Q: The target is the bacterial protein-export protein SecB: MSEAQQPQASFQIEKIYVKDISLEIPNAPQAFMQQAQPQVEVQINTASSQFADVYFEVTVSATVTARAEERTLFLAEAVQAGIFSVRNVPTEELDPLLGVACPTILYPYLRETISDLIARGGFPPVLLSAISFEALYMQRLQQRQQQQQQQQQQQQQQGGEGPRIEVAR

The starting minibinder is: GPEDYSYLLYKALQDGDFSPFLKAYIELIELIANGERDKVAELLKNLDDLSEIQKEFLRYMAYELIEEIFFNQ

Co-folded model of the target and the binder:
Amino acid sequence: MSEAQQPQASFQIEKIYVKDISLEIPNAPQAFMQQAQPQVEVQINTASSQFADVYFEVTVSATVTARAEERTLFLAEAVQAGIFSVRNVPTEELDPLLGVACPTILYPYLRETISDLIARGGFPPVLLSAISFEALYMQRLQQRQQQQQQQQQQQQQQGGEGPRIEVAR
Amino acid sequence: GPEDYSYLLYKALQDGDFSPFLKAYIELIELIANGERDKVAELLKNLDDLSEIQKEFLRYMAYELIEEIFFNQ
Repeated sequence: MSEAQQPQASFQIEKIYVKDISLEIPNAPQAFMQQAQPQVEVQINTASSQFADVYFEVTVSATVTARAEERTLFLAEAVQAGIFSVRNVPTEELDPLLGVACPTILYPYLRETISDLIARGGFPPVLLSAISFEALYMQRLQQRQQQQQQQQQQQQQQGGEGPRIEVAR
Repeated sequence: GPEDYSYLLYKALQDGDFSPFLKAYIELIELIANGERDKVAELLKNLDDLSEIQKEFLRYMAYELIEEIFFNQ
């Protein structure tokens, strides 16, 4: 019975958890007296790892840095994770599933975690902007195509060691 | 909103055998990235083997991504 050949694809969230949280307020208490408008910088990263036959950990992380007049107000980081089980998905479809779909599912949790973390530091909460992981993936595809065209063009121009002019002045 | 998008995506991946949906999802991303507007329209007309939730998500995704590309270029 278990040898029957009808492998249906499956995808399940097994667990959602915060893998890492950090908040630093290196210039407290003076940071709370700062009146200049803060500049907030946000960096988002994703990663995936297969840790067992059908089990993958996917993470979406945010690093939020707030500065005013060259003074750091706070540094906040959160790593939002999920464990996903994935069966019977071809490799070429697995990459976008883990790299696009899973981060999309996790992002609302990361947004809430970052907001809560910063508020616990005594600062106004920072709400991460809406993000399209599909759009980020499209940008990576377009950058790859531009690099390939640029390399091909350089190889065609380098068929005879194009001129290298060094200006000695 | 954004929570609705994430919720619909997860529901689409939970709905029965999602293999045809996942294939369409990936193809739609690539067609939009390559500016294949006529092929996007054709893909969206040929979703008969997908569930209503899966179709709803793909149509919503295409609308959002096409607007973002055209208005942010």

A: All structures and binding effects here are computed estimates that would need confirming by experiment.

Q: Does the binder swap Leu9→Ala outperform the starting design?

A: No, predicted binding is on par. Leu9, in helix 1, rests against target Ala101 and Thr104, while alanine only grazes Thr104. That bulk seems dispensable, but the start remains the working design.

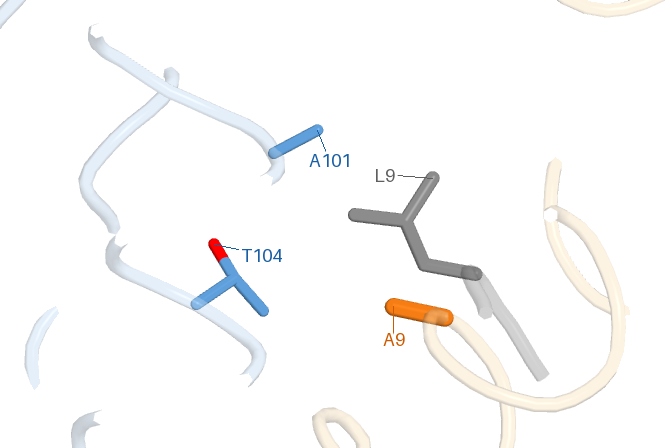
Leu9→Ala beside target Ala101 and Thr104, with the old side chain gray, the new one orange and target residues blue. Throughout, dashed lines are the polar contacts of just the one model drawn; the discussion ignores those that don't recur across predictions.

Q: Do Tyr10→Ile, Leu13→Trp and Ile29→Gly make the binder stick better?

A: No, predicted binding is far worse, with no reliable pose. In the working design, Tyr10 and Leu13 cover a hydrophobic target patch around Phe11, and Ile29 in helix 2 meets target Glu134, Tyr137 and Met138. Tryptophan may crowd the patch and glycine may loosen the helix, but their effects cannot be separated.

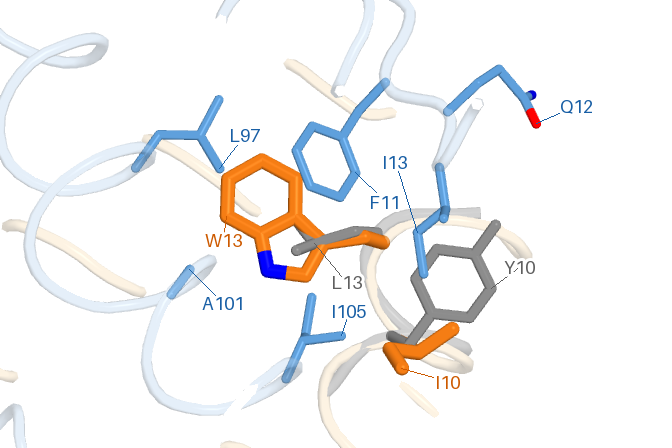
Leu13→Trp and Tyr10→Ile laid onto the earlier pose, near target Phe11, Ile13, Leu97 and Ile105.

Q: What happens to binding with Glu3→Asp, Tyr25→Leu and Ile29→Phe?

A: It likely drops sharply, and no dependable pose emerges. Binder Glu3 only brushes target Pro108, whereas Tyr25 in helix 2 hydrogen-bonds to target Glu134. Leucine cannot make that bond, and a rigid ring may fit poorly in place of Ile29.

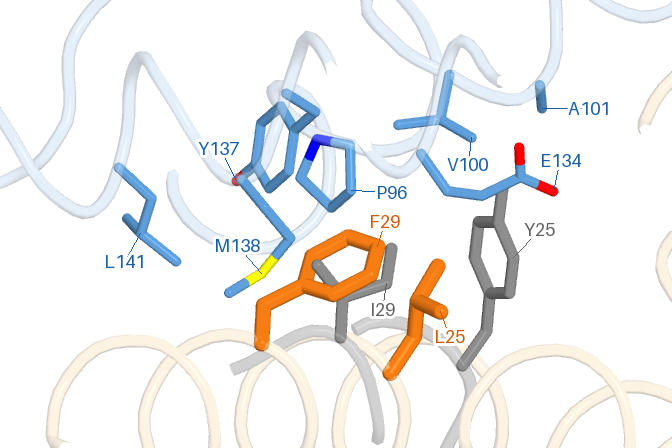
Ile29→Phe and Tyr25→Leu near target Val100, Glu134, Tyr137 and Met138.

Q: Do Leu9→Val, Gln14→Ala and Leu22→Ile reduce the binder's hold?

A: Yes, the predicted hold is greatly reduced. Alanine gives up Gln14's hydrogen bonds to target Gln12 and the Phe11 backbone, valine loses target Ala101, and the binder's nearby loop releases target Gln8. Ile22 adds contact with target Leu97, apparently too little to compensate.

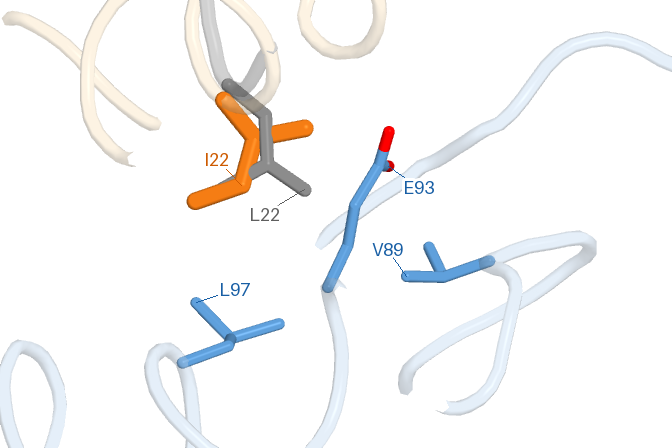
Leu22→Ile near target Val89, Glu93 and Leu97.

Q: Does Ile26→Asp outperform the working design?

A: No, it is predicted to underperform badly, and its placement is uncertain. Ile26, in helix 2, lies against target Glu93 and Pro96. Aspartate probably sacrifices that nonpolar packing while bringing two negative charges together.

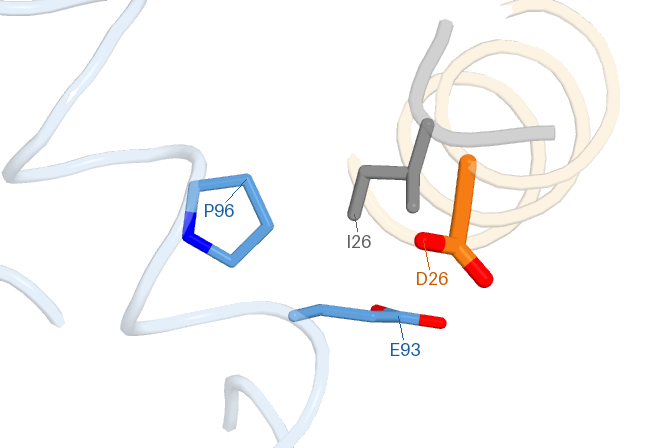
Ile26→Asp laid onto the earlier pose, beside target Glu93 and Pro96.

Q: Do Leu22→Val, Tyr25→Phe and Glu30→Gln improve binding?

A: No, computed binding is much worse, without a trustworthy pose. Valine shortens a side chain touching target Glu93, and phenylalanine lacks the hydroxyl that bonds to target Glu134. Either could matter more than changing Glu30, which hardly reaches target Leu141.

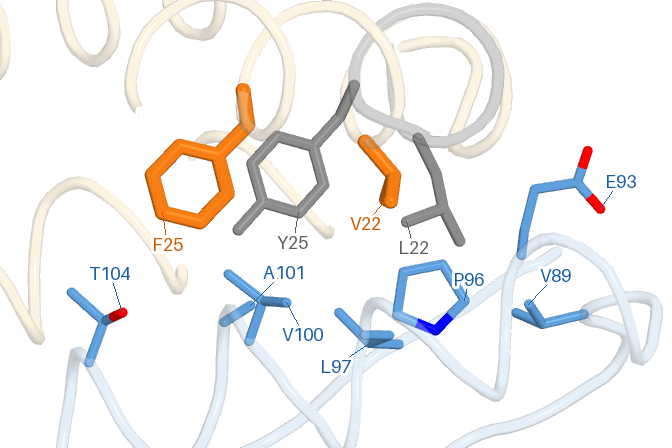
Tyr25→Phe and Leu22→Val near target Glu93, Leu97, Val100 and Ala101.

Q: What happens with Ser6→Ala?

A: Binding likely goes up, and this becomes the working design. Ser6, in helix 1, touches target Pro108 and hydrogen-bonds to the Thr104 backbone; alanine loses the bond but nestles against both. A small, nonpolar, helix-favoring residue seems to suit this spot. Elsewhere, binder Lys23 gains a salt bridge to target Glu93.

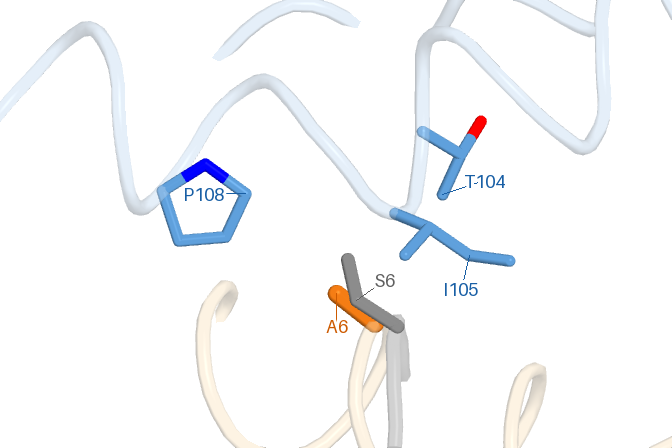
Ser6→Ala near target Thr104, Ile105 and Pro108.

Q: Does Ile29→Met weaken the hold?

A: No, the predicted hold is about the same, so the swap is not kept. Methionine retains target Glu134 and Met138 and trades Tyr137 for Val100, suggesting that either hydrophobic chain serves.

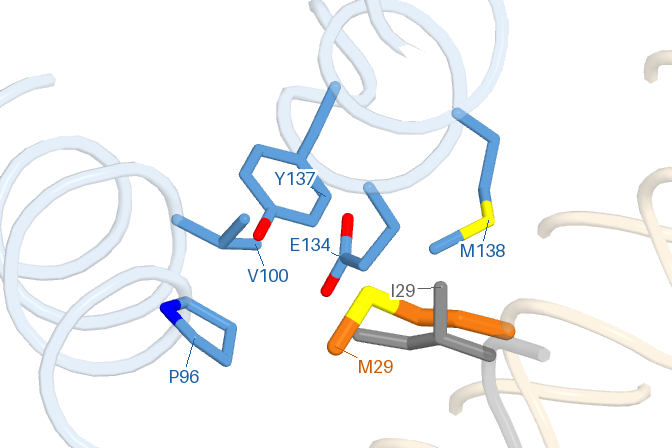
Ile29→Met near target Val100, Glu134, Tyr137 and Met138.

Q: Do Pro2→Phe, Phe18→Tyr and Ile26→Arg beat the working design?

A: No, they are predicted to fall far short. Phe2 extends proline's contact beyond target Ala130, Tyr18 adds a hydrogen bond to the target's Ser10 backbone, and Arg26 bonds to its Glu92 backbone. However, target Glu93 loses both Ile26's packing and Lys23's salt bridge. Burying new polar groups may cost more than their bonds repay.

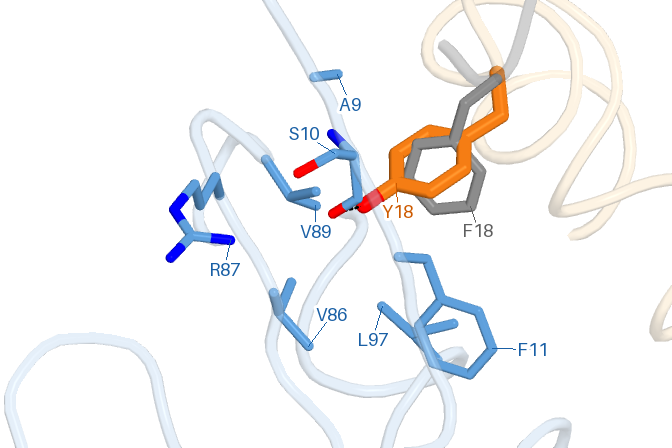
Phe18→Tyr near target Ala9, Ser10, Phe11 and Val89.

Q: Do Gln14→Asn, Leu22→Lys and Ile69→Met make the binder stick better?

A: No, modelled binding is worse. Asn14 and Met69 make no lasting contact, whereas Ile69 touches target Met138. Lys22 forms a salt bridge with target Glu93 but gives up Leu97, while binder Lys23 loses its bridge and Tyr25 its bond to target Glu134. The new charge pair seems merely to replace an old one.

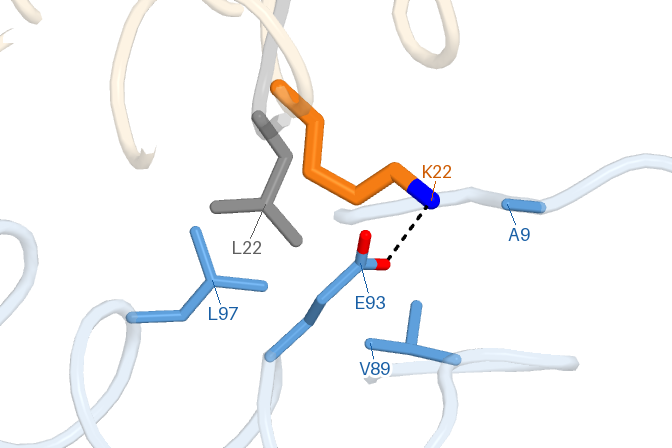
Leu22→Lys near target Val89, Glu93 and Leu97.

Q: What happens with Tyr10→Leu, Leu22→Met and Tyr25→Val?

A: Binding likely goes down. Leu10 and Met22 still find hydrophobic partners, but Val25 loses tyrosine's contacts with target Val100, Ala101 and Glu134. That is a plausible cause, though this round does not isolate it.

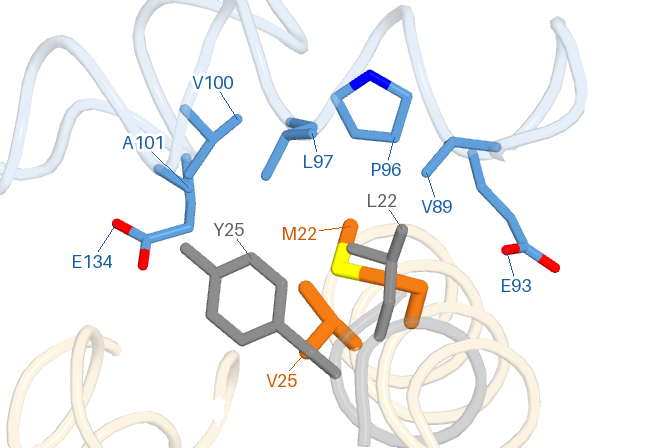
Leu22→Met and Tyr25→Val near target Glu93, Leu97, Val100 and Glu134.

Q: Does Tyr25→Phe alone reduce the hold?

A: Yes, the predicted hold is far weaker. The ring still meets target Val100 and Ala101, but the bond to Glu134 disappears, the pose shifts, and binder Ile29 and Ile32 lose some packing. The hydroxyl appears to help position helix 2.

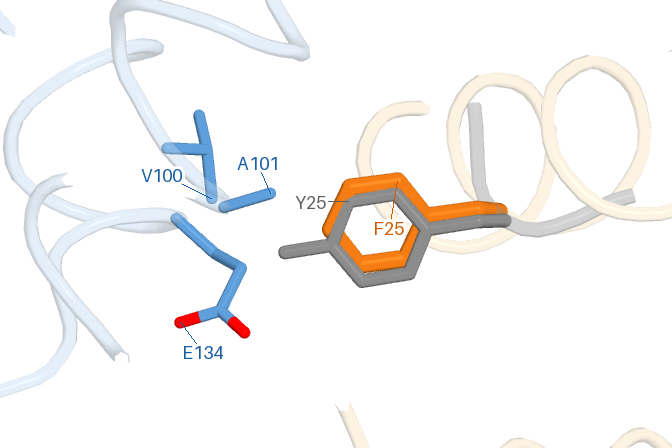
Tyr25→Phe near target Val100, Ala101 and Glu134.

Q: Does Tyr25→Gln outperform the working design?

A: No, it is predicted to underperform. Glutamine can form hydrogen bonds, yet it only skims target Val100 and Glu134. The position seems to need tyrosine's reach and hydroxyl together, though the contacts leave unclear why phenylalanine fares worse still.

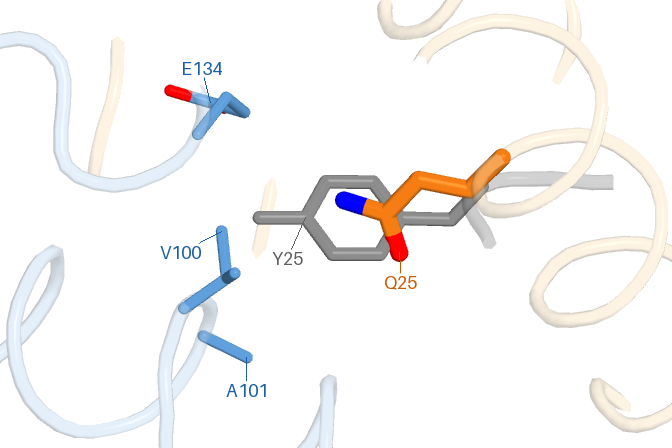
Tyr25→Gln near target Val100, Ala101 and Glu134.

Q: Do Pro2→Asp, Ile29→Met and Ile69→Phe improve binding?

A: Yes, predicted binding improves, and all three enter the working design. Asp2 exchanges proline's contact with target Ala130 for a salt bridge to Arg111. In helix 4, Ile69 touches only target Met138, while phenylalanine also spreads over Ala135, Gln139 and Gln142. Met29 keeps isoleucine's partners and is neutral alone, so the other swaps are likelier contributors, though neither is isolated.

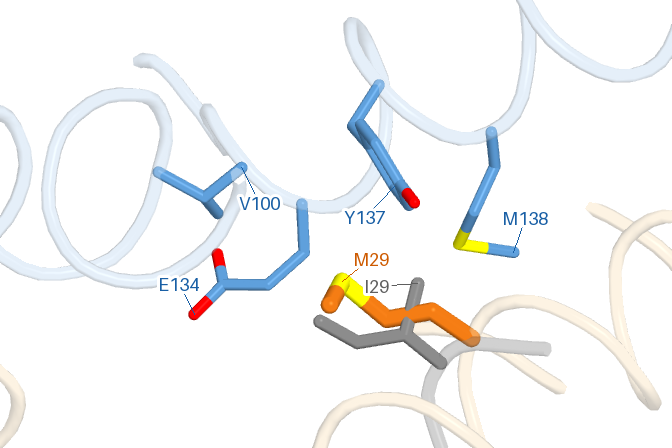
Ile29→Met near target Val100, Glu134, Tyr137 and Met138.

Q: What happens with Glu36→Asp?

A: Binding likely stays put, and the working design keeps Glu36. Neither acid at this loop position makes sustained contact with the target.

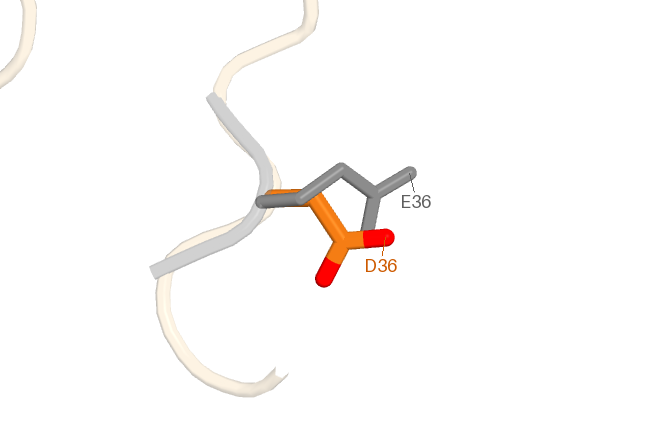
Glu36→Asp, with no target residue close enough to draw.

Q: Do Gly16→Leu, Phe18→Lys and Leu22→Gln loosen the hold?

A: Yes, the computed hold is much weaker, with no reliable pose. In the working design, the loop backbone at Gly16 bonds to target Gln8, Phe18 sits against target Phe11 and Val89, and Leu22 meets target Leu97. Charged or polar replacements probably suit those greasy residues poorly, and leucine may strain the loop.

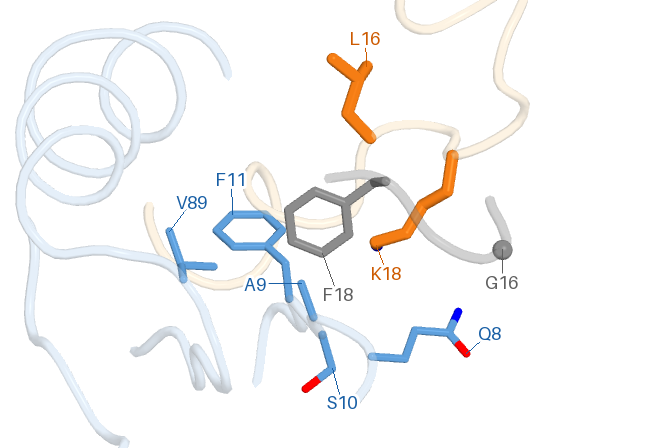
Phe18→Lys and Gly16→Leu laid onto the earlier pose, near target Gln8, Phe11 and Val89.

Q: Do Leu13→Val, Phe18→His and Phe69→Tyr outperform the working design?

A: No, predicted binding is far worse. Val13 loses target Leu97, His18 retains packing only with target Ser10, and Tyr69 loses target Ala135 and Gln139. New hydrogen bonds, from His18 to the target's Phe11 backbone and from Tyr69 to its Gln142, apparently cannot replace that packing.

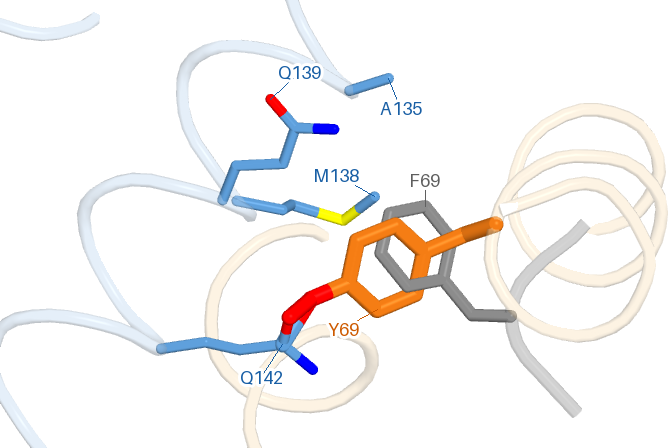
Phe69→Tyr near target Ala135, Met138, Gln139 and Gln142.

Q: Which design is best overall?

A: The one carrying Pro2→Asp, Ser6→Ala, Ile29→Met and Ile69→Phe, which has a confidently modelled interface and is predicted to bind far better than the start: GDEDYAYLLYKALQDGDFSPFLKAYIELMELIANGERDKVAELLKNLDDLSEIQKEFLRYMAYELIEEFFFNQ

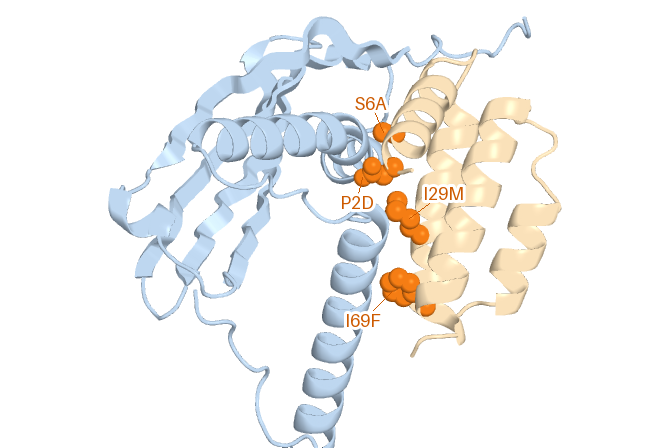
The final complex, with the target pale blue, the binder pale orange and side chains that differ from the start as orange spheres.

Q: What does this target want from a binder?

A: The predictions favor broad hydrophobic packing secured by a few polar contacts. Binder Tyr10, Leu13 and Phe18 surround target Phe11, while Leu22 and Ile26 cover the target helix from Glu93 to Leu97. Binder position 6 prefers alanine to serine, and position 29 accepts isoleucine or methionine. Phe69 over target Met138 and Asp2 beside target Arg111 are favored as part of a combination.

Among the polar contacts, binder Tyr25's bond to target Glu134 has the clearest support. Binder Gln14 also bonds to the target strand at Phe11 and Gln12, and binder Lys23 pairs with target Glu93.

The predictions argue against replacing Tyr25 or putting a charge at binder position 26. Less directly, from combined swaps, they discourage polar residues at positions 18 and 22, and trading hydrophobic packing for an extra hydrogen bond.